Scientist: A tyrosine stands out on the target strand that pairs with our minibinder. The target is the energy transducer TonB from an unclassified Hyphomonas, possibly just one domain.

Target sequence: MGERLAQAIRPPVASYPRSMASKGLEGTCDVHFSLSTRGLPYDVTANCSHAGFEKEAVRAVSRAEFLPEIRQGVPVESHNYVYPMEFRLQ

Starting binder: MKIHEVTVRAGGWEVTVQIQDERETVTEEELRAFARSLEEAVAEARSVAAVVKATQAAITENFGEGSPRGQRFQFKVEDLN

Computed backbone of the complex, before any changes:
Amino acid sequence: MGERLAQAIRPPVASYPRSMASKGLEGTCDVHFSLSTRGLPYDVTANCSHAGFEKEAVRAVSRAEFLPEIRQGVPVESHNYVYPMEFRLQ
Amino acid sequence: MKIHEVTVRAGGWEVTVQIQDERETVTEEELRAFARSLEEAVAEARSVAAVVKATQAAITENFGEGSPRGQRFQFKVEDLN
């Protein structure tokens, strides 16, 4: 009743970093973020299996579009989101 | 595309997983099974990092490693204590 988690309108889309692709390296990231009352990502940090994925993981989530979290019919800031991300070749 | 939300509360944690089901292949039965699996996995976690790992493991167990059916996931972890 008047409650909704933030909802991705456009989910994160990552490009495979060229340096990692050329080395044949794969990996995963957990991207932690908060959302403003307007659904804008902030405090975006990535915990990745290889550091070479961190910049792109952060960039992908930072550019994603969300509807904000609603509590009692009101948009609110929200925290503690995690977006799991994988980088796989073929 | 369909978006599903699964919320569990266990072990002092509240975890909500949002599933973006582009191909609309996820059934209610699968969502209920995932909810039970997630609840069990999270109940024993003693840190946010452990909850994150438990949640990812439950996703993989129920929907496959590497999202072979094309689903995308995000989740929110809240410490109820």

Colleague: That tyrosine is Y83. Every structure here is computed, and each verdict on binding comes from a prediction, not a measurement. Substitutions are always in the binder, and other numbered residues are the target's unless we say otherwise. Each mutant is compared with the reference, the best design so far.

Scientist: What does E to Y at position 5 do, in the binder's first strand?

Colleague: The glutamate only grazes L5. The mutant is predicted to be deleterious. Tyrosine rests against L5, but the binder's Q18 loses touch with Q7, which may offset that contact.

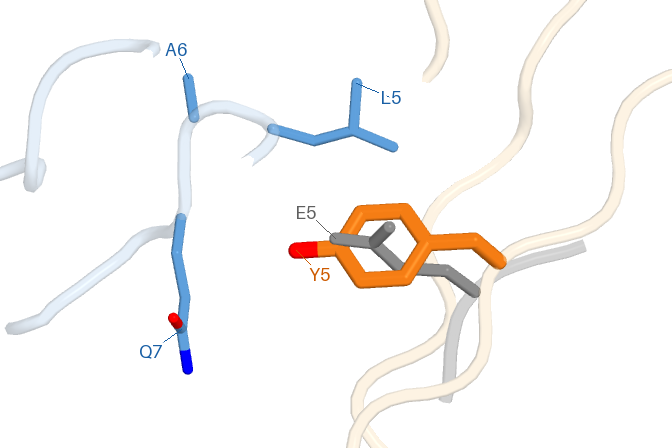
E to Y at position 5 near L5 and Q7, with the old side chain gray, the new one orange and target residues blue. The close-ups each come from a single predicted structure, whose polar contacts are dashed; a bond that most other predictions lack is treated as absent in the text.

Scientist: And R to H at position 72, in the third strand?

Colleague: The arginine lies against P11 and hydrogen-bonds to the P12 backbone. The predicted gain is large, making this the reference. Histidine keeps only P11, while the binder's Q20 gains a hydrogen bond to the A8 backbone and its E65 approaches E86 and R88. A shorter side chain may let the binder settle differently.

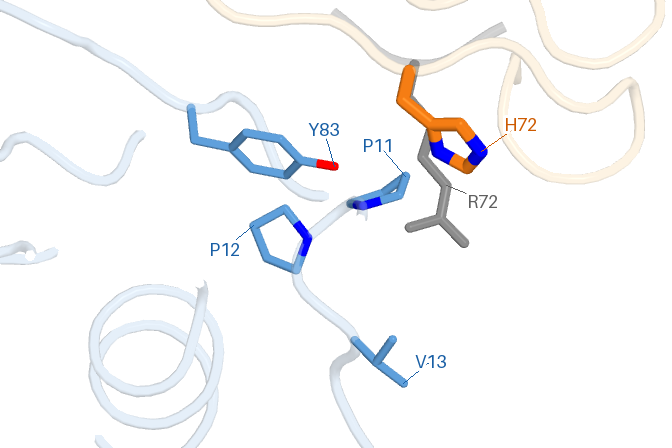
R to H at position 72, beside P11 and P12.

Scientist: What about V to R at position 48 with T to R at position 60, both in the second helix?

Colleague: The valine has no lasting contact, and the threonine just brushes E86. The pair is predicted to stabilize the complex and is carried forward. The binder's R48 hydrogen-bonds to H32 and the N80 backbone, and its R60 forms a salt bridge with E86, despite nearby R88. Longer reach plausibly helps, though neither can be credited alone.

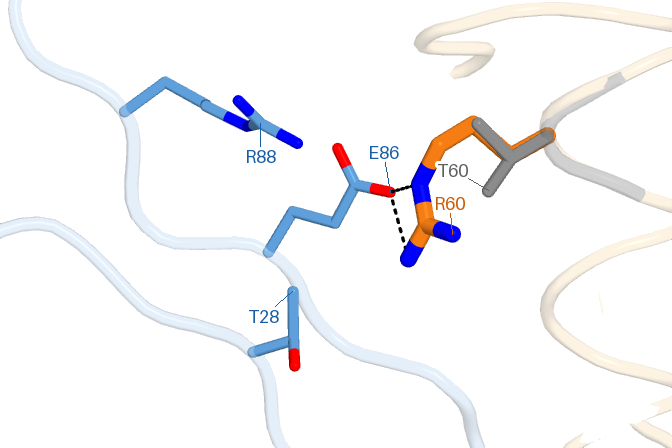
T to R at position 60, with E86 and R88.

Scientist: How does K to R at position 76 fare?

Colleague: This third-strand lysine forms a salt bridge with E69, near positive R71, and leans on N80 and Y81. The mutant ranks far lower. Arginine keeps all that and adds L5, but the binder's Q56 loses its bond to the C29 backbone and its E65 leaves R88. Perhaps the bulkier tip shifts the binder.

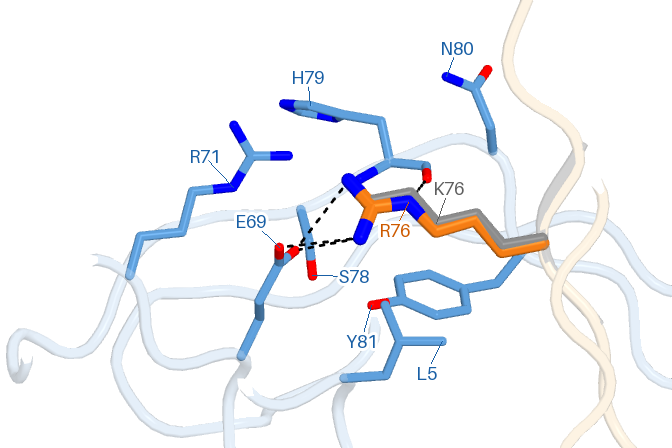
K to R at position 76, among L5, E69, R71 and Y81.

Scientist: Suppose we put E to Y at position 5 on the current reference.

Colleague: The glutamate still hardly reaches L5. Again there is a predicted loss. Tyrosine meets L5 with nothing lost elsewhere, so the contacts leave the penalty unexplained.

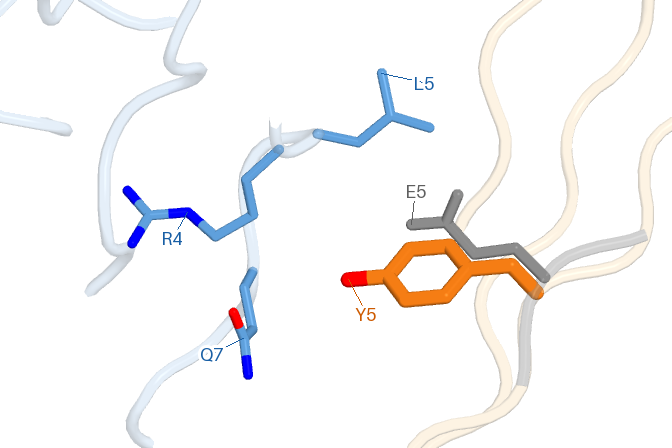
E to Y at position 5, near R4, L5 and Q7.

Scientist: What of E to F at position 65, in a loop?

Colleague: The glutamate touches R88 but sits near like-charged E86. The mutant is less likely to bind, by the model. Phenylalanine covers P84 and E86 instead, and the binder's H72 and F73 gain contacts. Giving up an acid beside R88 may outweigh these.

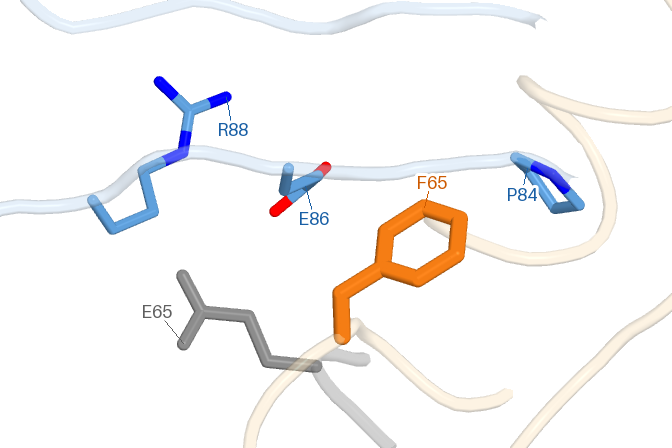
E to F at position 65, with P84, E86 and R88.

Scientist: Take Q to E at position 18 with E to D at position 22.

Colleague: The second-strand glutamine hydrogen-bonds to the A6 backbone and touches Q7; the loop glutamate skims P11. The pair is predicted to destabilize the complex greatly. The new glutamate bonds to Q7 instead of A6, the aspartate finds no steady partner, and the binder's I3 and Q74 leave Q7 and Y83. Glutamate lacks glutamine's donor group, which may contribute.

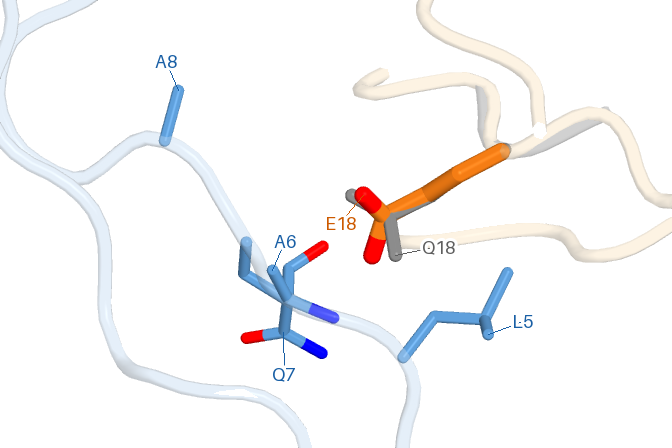
Q to E at position 18, beside A6 and Q7.

Scientist: And Q to E at position 56 with K to R at position 76?

Colleague: The helix glutamine bonds to the C29 backbone and touches P84; the lysine holds E69, N80 and Y81. This mutant ranks lower. Arginine keeps those partners, but glutamate loses C29 and faces negative D30, while the binder's V52 leaves D30 and H32. Repulsion is plausible, though the arginine alone already carries a predicted penalty.

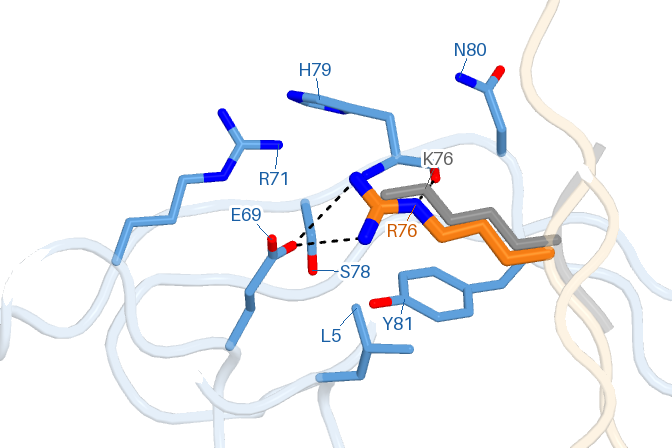
K to R at position 76, with E69, R71, N80 and Y81.

Scientist: What happens with R to H at position 48 plus H to F at position 72?

Colleague: The arginine bonds to H32 and N80, and the histidine rests on P11. The combination is predicted to be neutral, so the reference stays. The new histidine scarcely reaches H32, and phenylalanine keeps P11. The arginine's bonds may be dispensable, unless the two effects cancel.

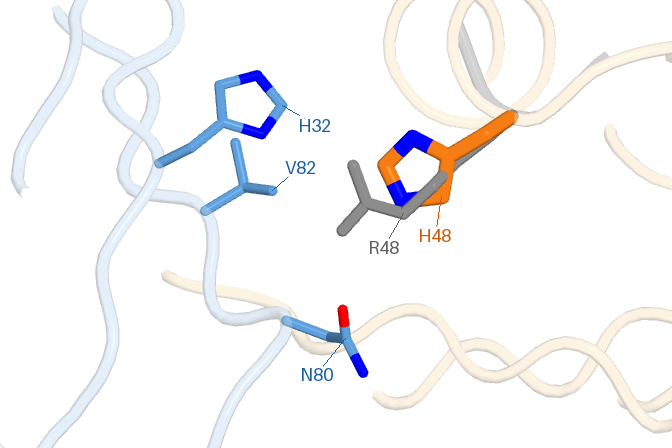
R to H at position 48, near H32 and N80.

Scientist: How about H to Y at position 72 with F to L at position 75?

Colleague: The histidine touches P11; the phenylalanine covers V82 and P84 and pairs its backbone with V82. The predicted loss is large. Leucine keeps those contacts and tyrosine adds A8, P12 and Y83, yet the binder's helix loses its links to H32, C29 and E86. Either substitution might tilt it away.

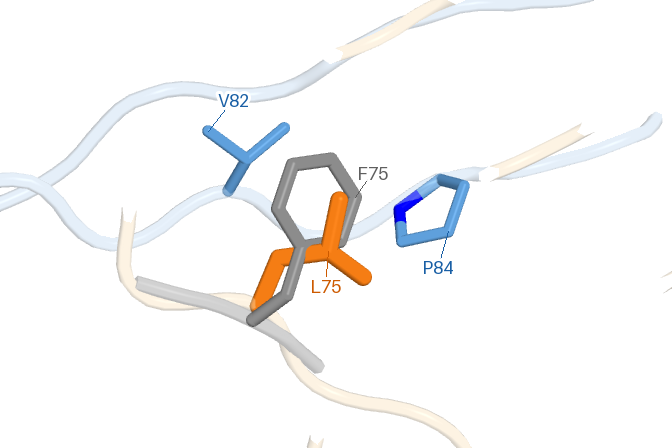
F to L at position 75, over V82 and P84.

Scientist: Consider Q to R at position 56 with Q to M at position 74.

Colleague: The first glutamine meets C29 and P84; the second, in the third strand, bonds to the A6 backbone and touches Y83. The pair is predicted to be beneficial and becomes the reference. Arginine keeps its predecessor's partners and adds T28, a bond to the M85 backbone and a salt bridge with D30. Methionine nestles among F33, F66, Y81 and Y83. Opposite charges and a nonpolar chain in an aromatic pocket could both contribute.

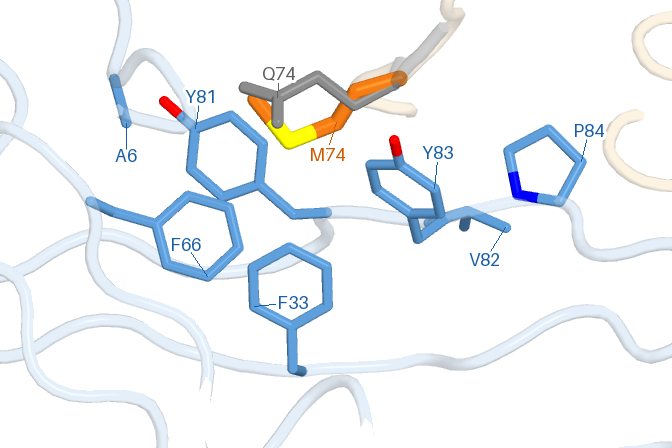
Q to M at position 74, among F33, F66, Y81 and Y83.

Scientist: What about E to L at position 22 with V to T at position 52?

Colleague: The glutamate is at the fringe of P11; the helix valine sits against D30, H32 and V82. The ranking is about unchanged, so neither is kept. Leucine makes no lasting contact, threonine retains only D30, and the binder's R48 loses its H32 bond. Threonine's valine-like size may explain the tolerance.

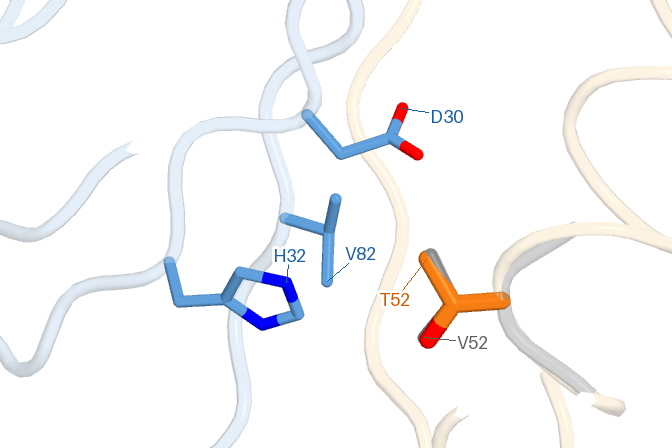
V to T at position 52, with D30, H32 and V82.

Scientist: And V to H at both positions 52 and 77?

Colleague: The first valine occupies that same patch; the second pairs its backbone with N80. The mutant is far less likely to bind, by the model. It has no reliable placement, so new contacts cannot be read. Crowding at either position is only a guess.

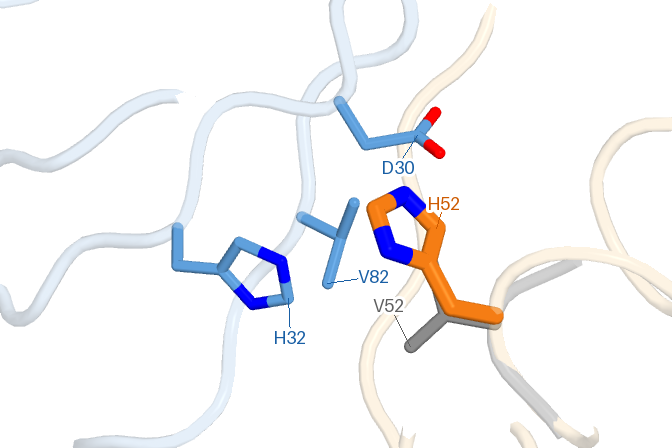
V to H at position 52, laid onto the reference's pose beside D30, H32 and V82.

Scientist: What follows from R to K at position 56 with R to Y at position 60?

Colleague: The first arginine engages T28, C29, D30, P84 and M85; the second pairs with E86. The mutant ranks lower. Lysine keeps D30 and P84 but loses the backbone bonds, and tyrosine trades the E86 salt bridge for a hydrogen bond. Either loss could be responsible.

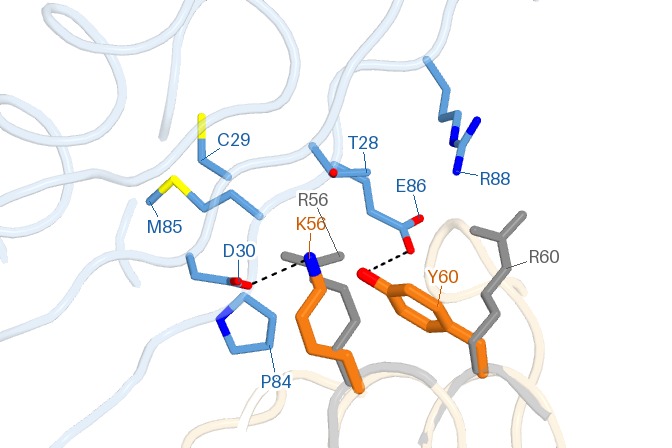
R to K at position 56 and R to Y at position 60, near C29, D30, M85 and E86.

Scientist: How does Q to S at position 20 do?

Colleague: This second-strand glutamine bonds to the A8 backbone. The substitution is predicted to be deleterious. Serine makes no steady contact, probably being too short.

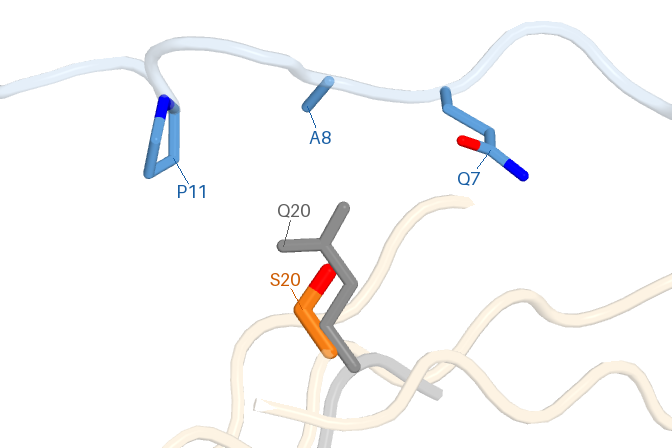
Q to S at position 20, near A8.

Scientist: And T to I at position 16 with M to R at position 74?

Colleague: The second-strand threonine touches L5, and the methionine occupies the aromatic pocket. The mutant ranks far lower. Isoleucine keeps L5, while arginine lies against Q7, A8 and F66, abandoning F33, Y81 and Y83. A charge probably suits the pocket poorly, though isoleucine may share the blame.

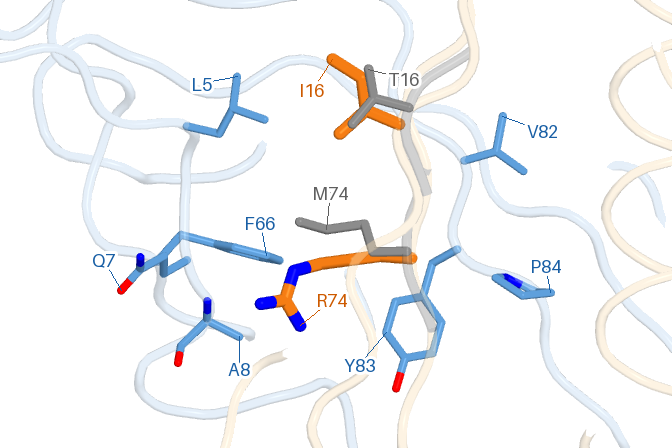
M to R at position 74 and T to I at position 16, with L5, Q7, A8 and F66.

Scientist: What about M to D at position 74 alone?

Colleague: The methionine again starts among the aromatic rings. Aspartate is predicted to destabilize the complex. It touches only Y83, and seems too short and polar for the pocket.

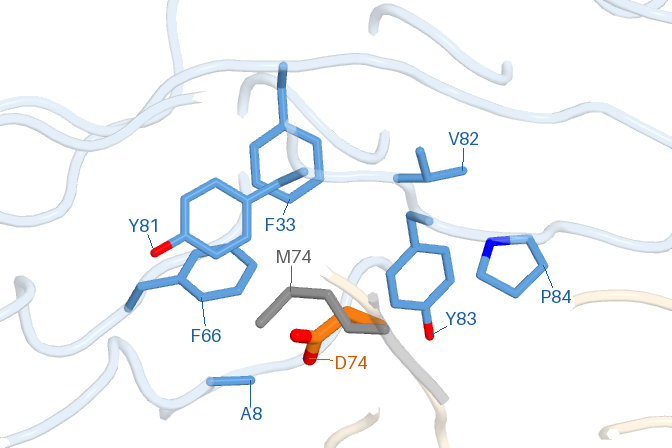
M to D at position 74, with F33, F66, Y81 and Y83.

Scientist: Which design is best overall, and what does this target want?

Colleague: The one carrying binder residues R48, R56, R60, H72 and M74. It ranks far higher than the start, with a confidently predicted interface.

Its sequence: MKIHEVTVRAGGWEVTVQIQDERETVTEEELRAFARSLEEAVAEARSRAAVVKATRAAIRENFGEGSPRGQHFMFKVEDLN

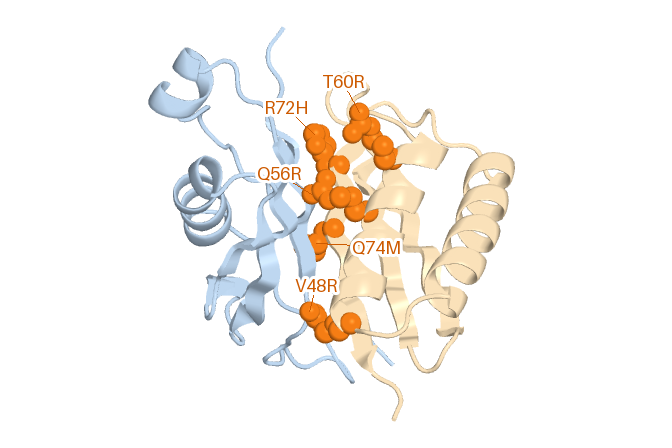
The final complex, target pale blue and binder pale orange, with side chains that differ from the start as orange spheres.

Colleague: The predictions favor a binder strand pairing with V82 and N80 through positions 75 and 77, with methionine at position 74 in the aromatic pocket. On the helix, they favor arginines at positions 56 and 60 facing D30 and E86, though neither is tested alone, and a small side chain at position 52; position 48 seems more forgiving. They prefer histidine to arginine at position 72 beside P11, lysine to arginine at position 76 beside E69, and glutamines at positions 18 and 20 reaching the A6 and A8 backbone. They disfavor charge in the pocket, aromatic rings at positions 5 and 65, and probably an acid facing D30. Extra contacts alone do not ensure a predicted gain.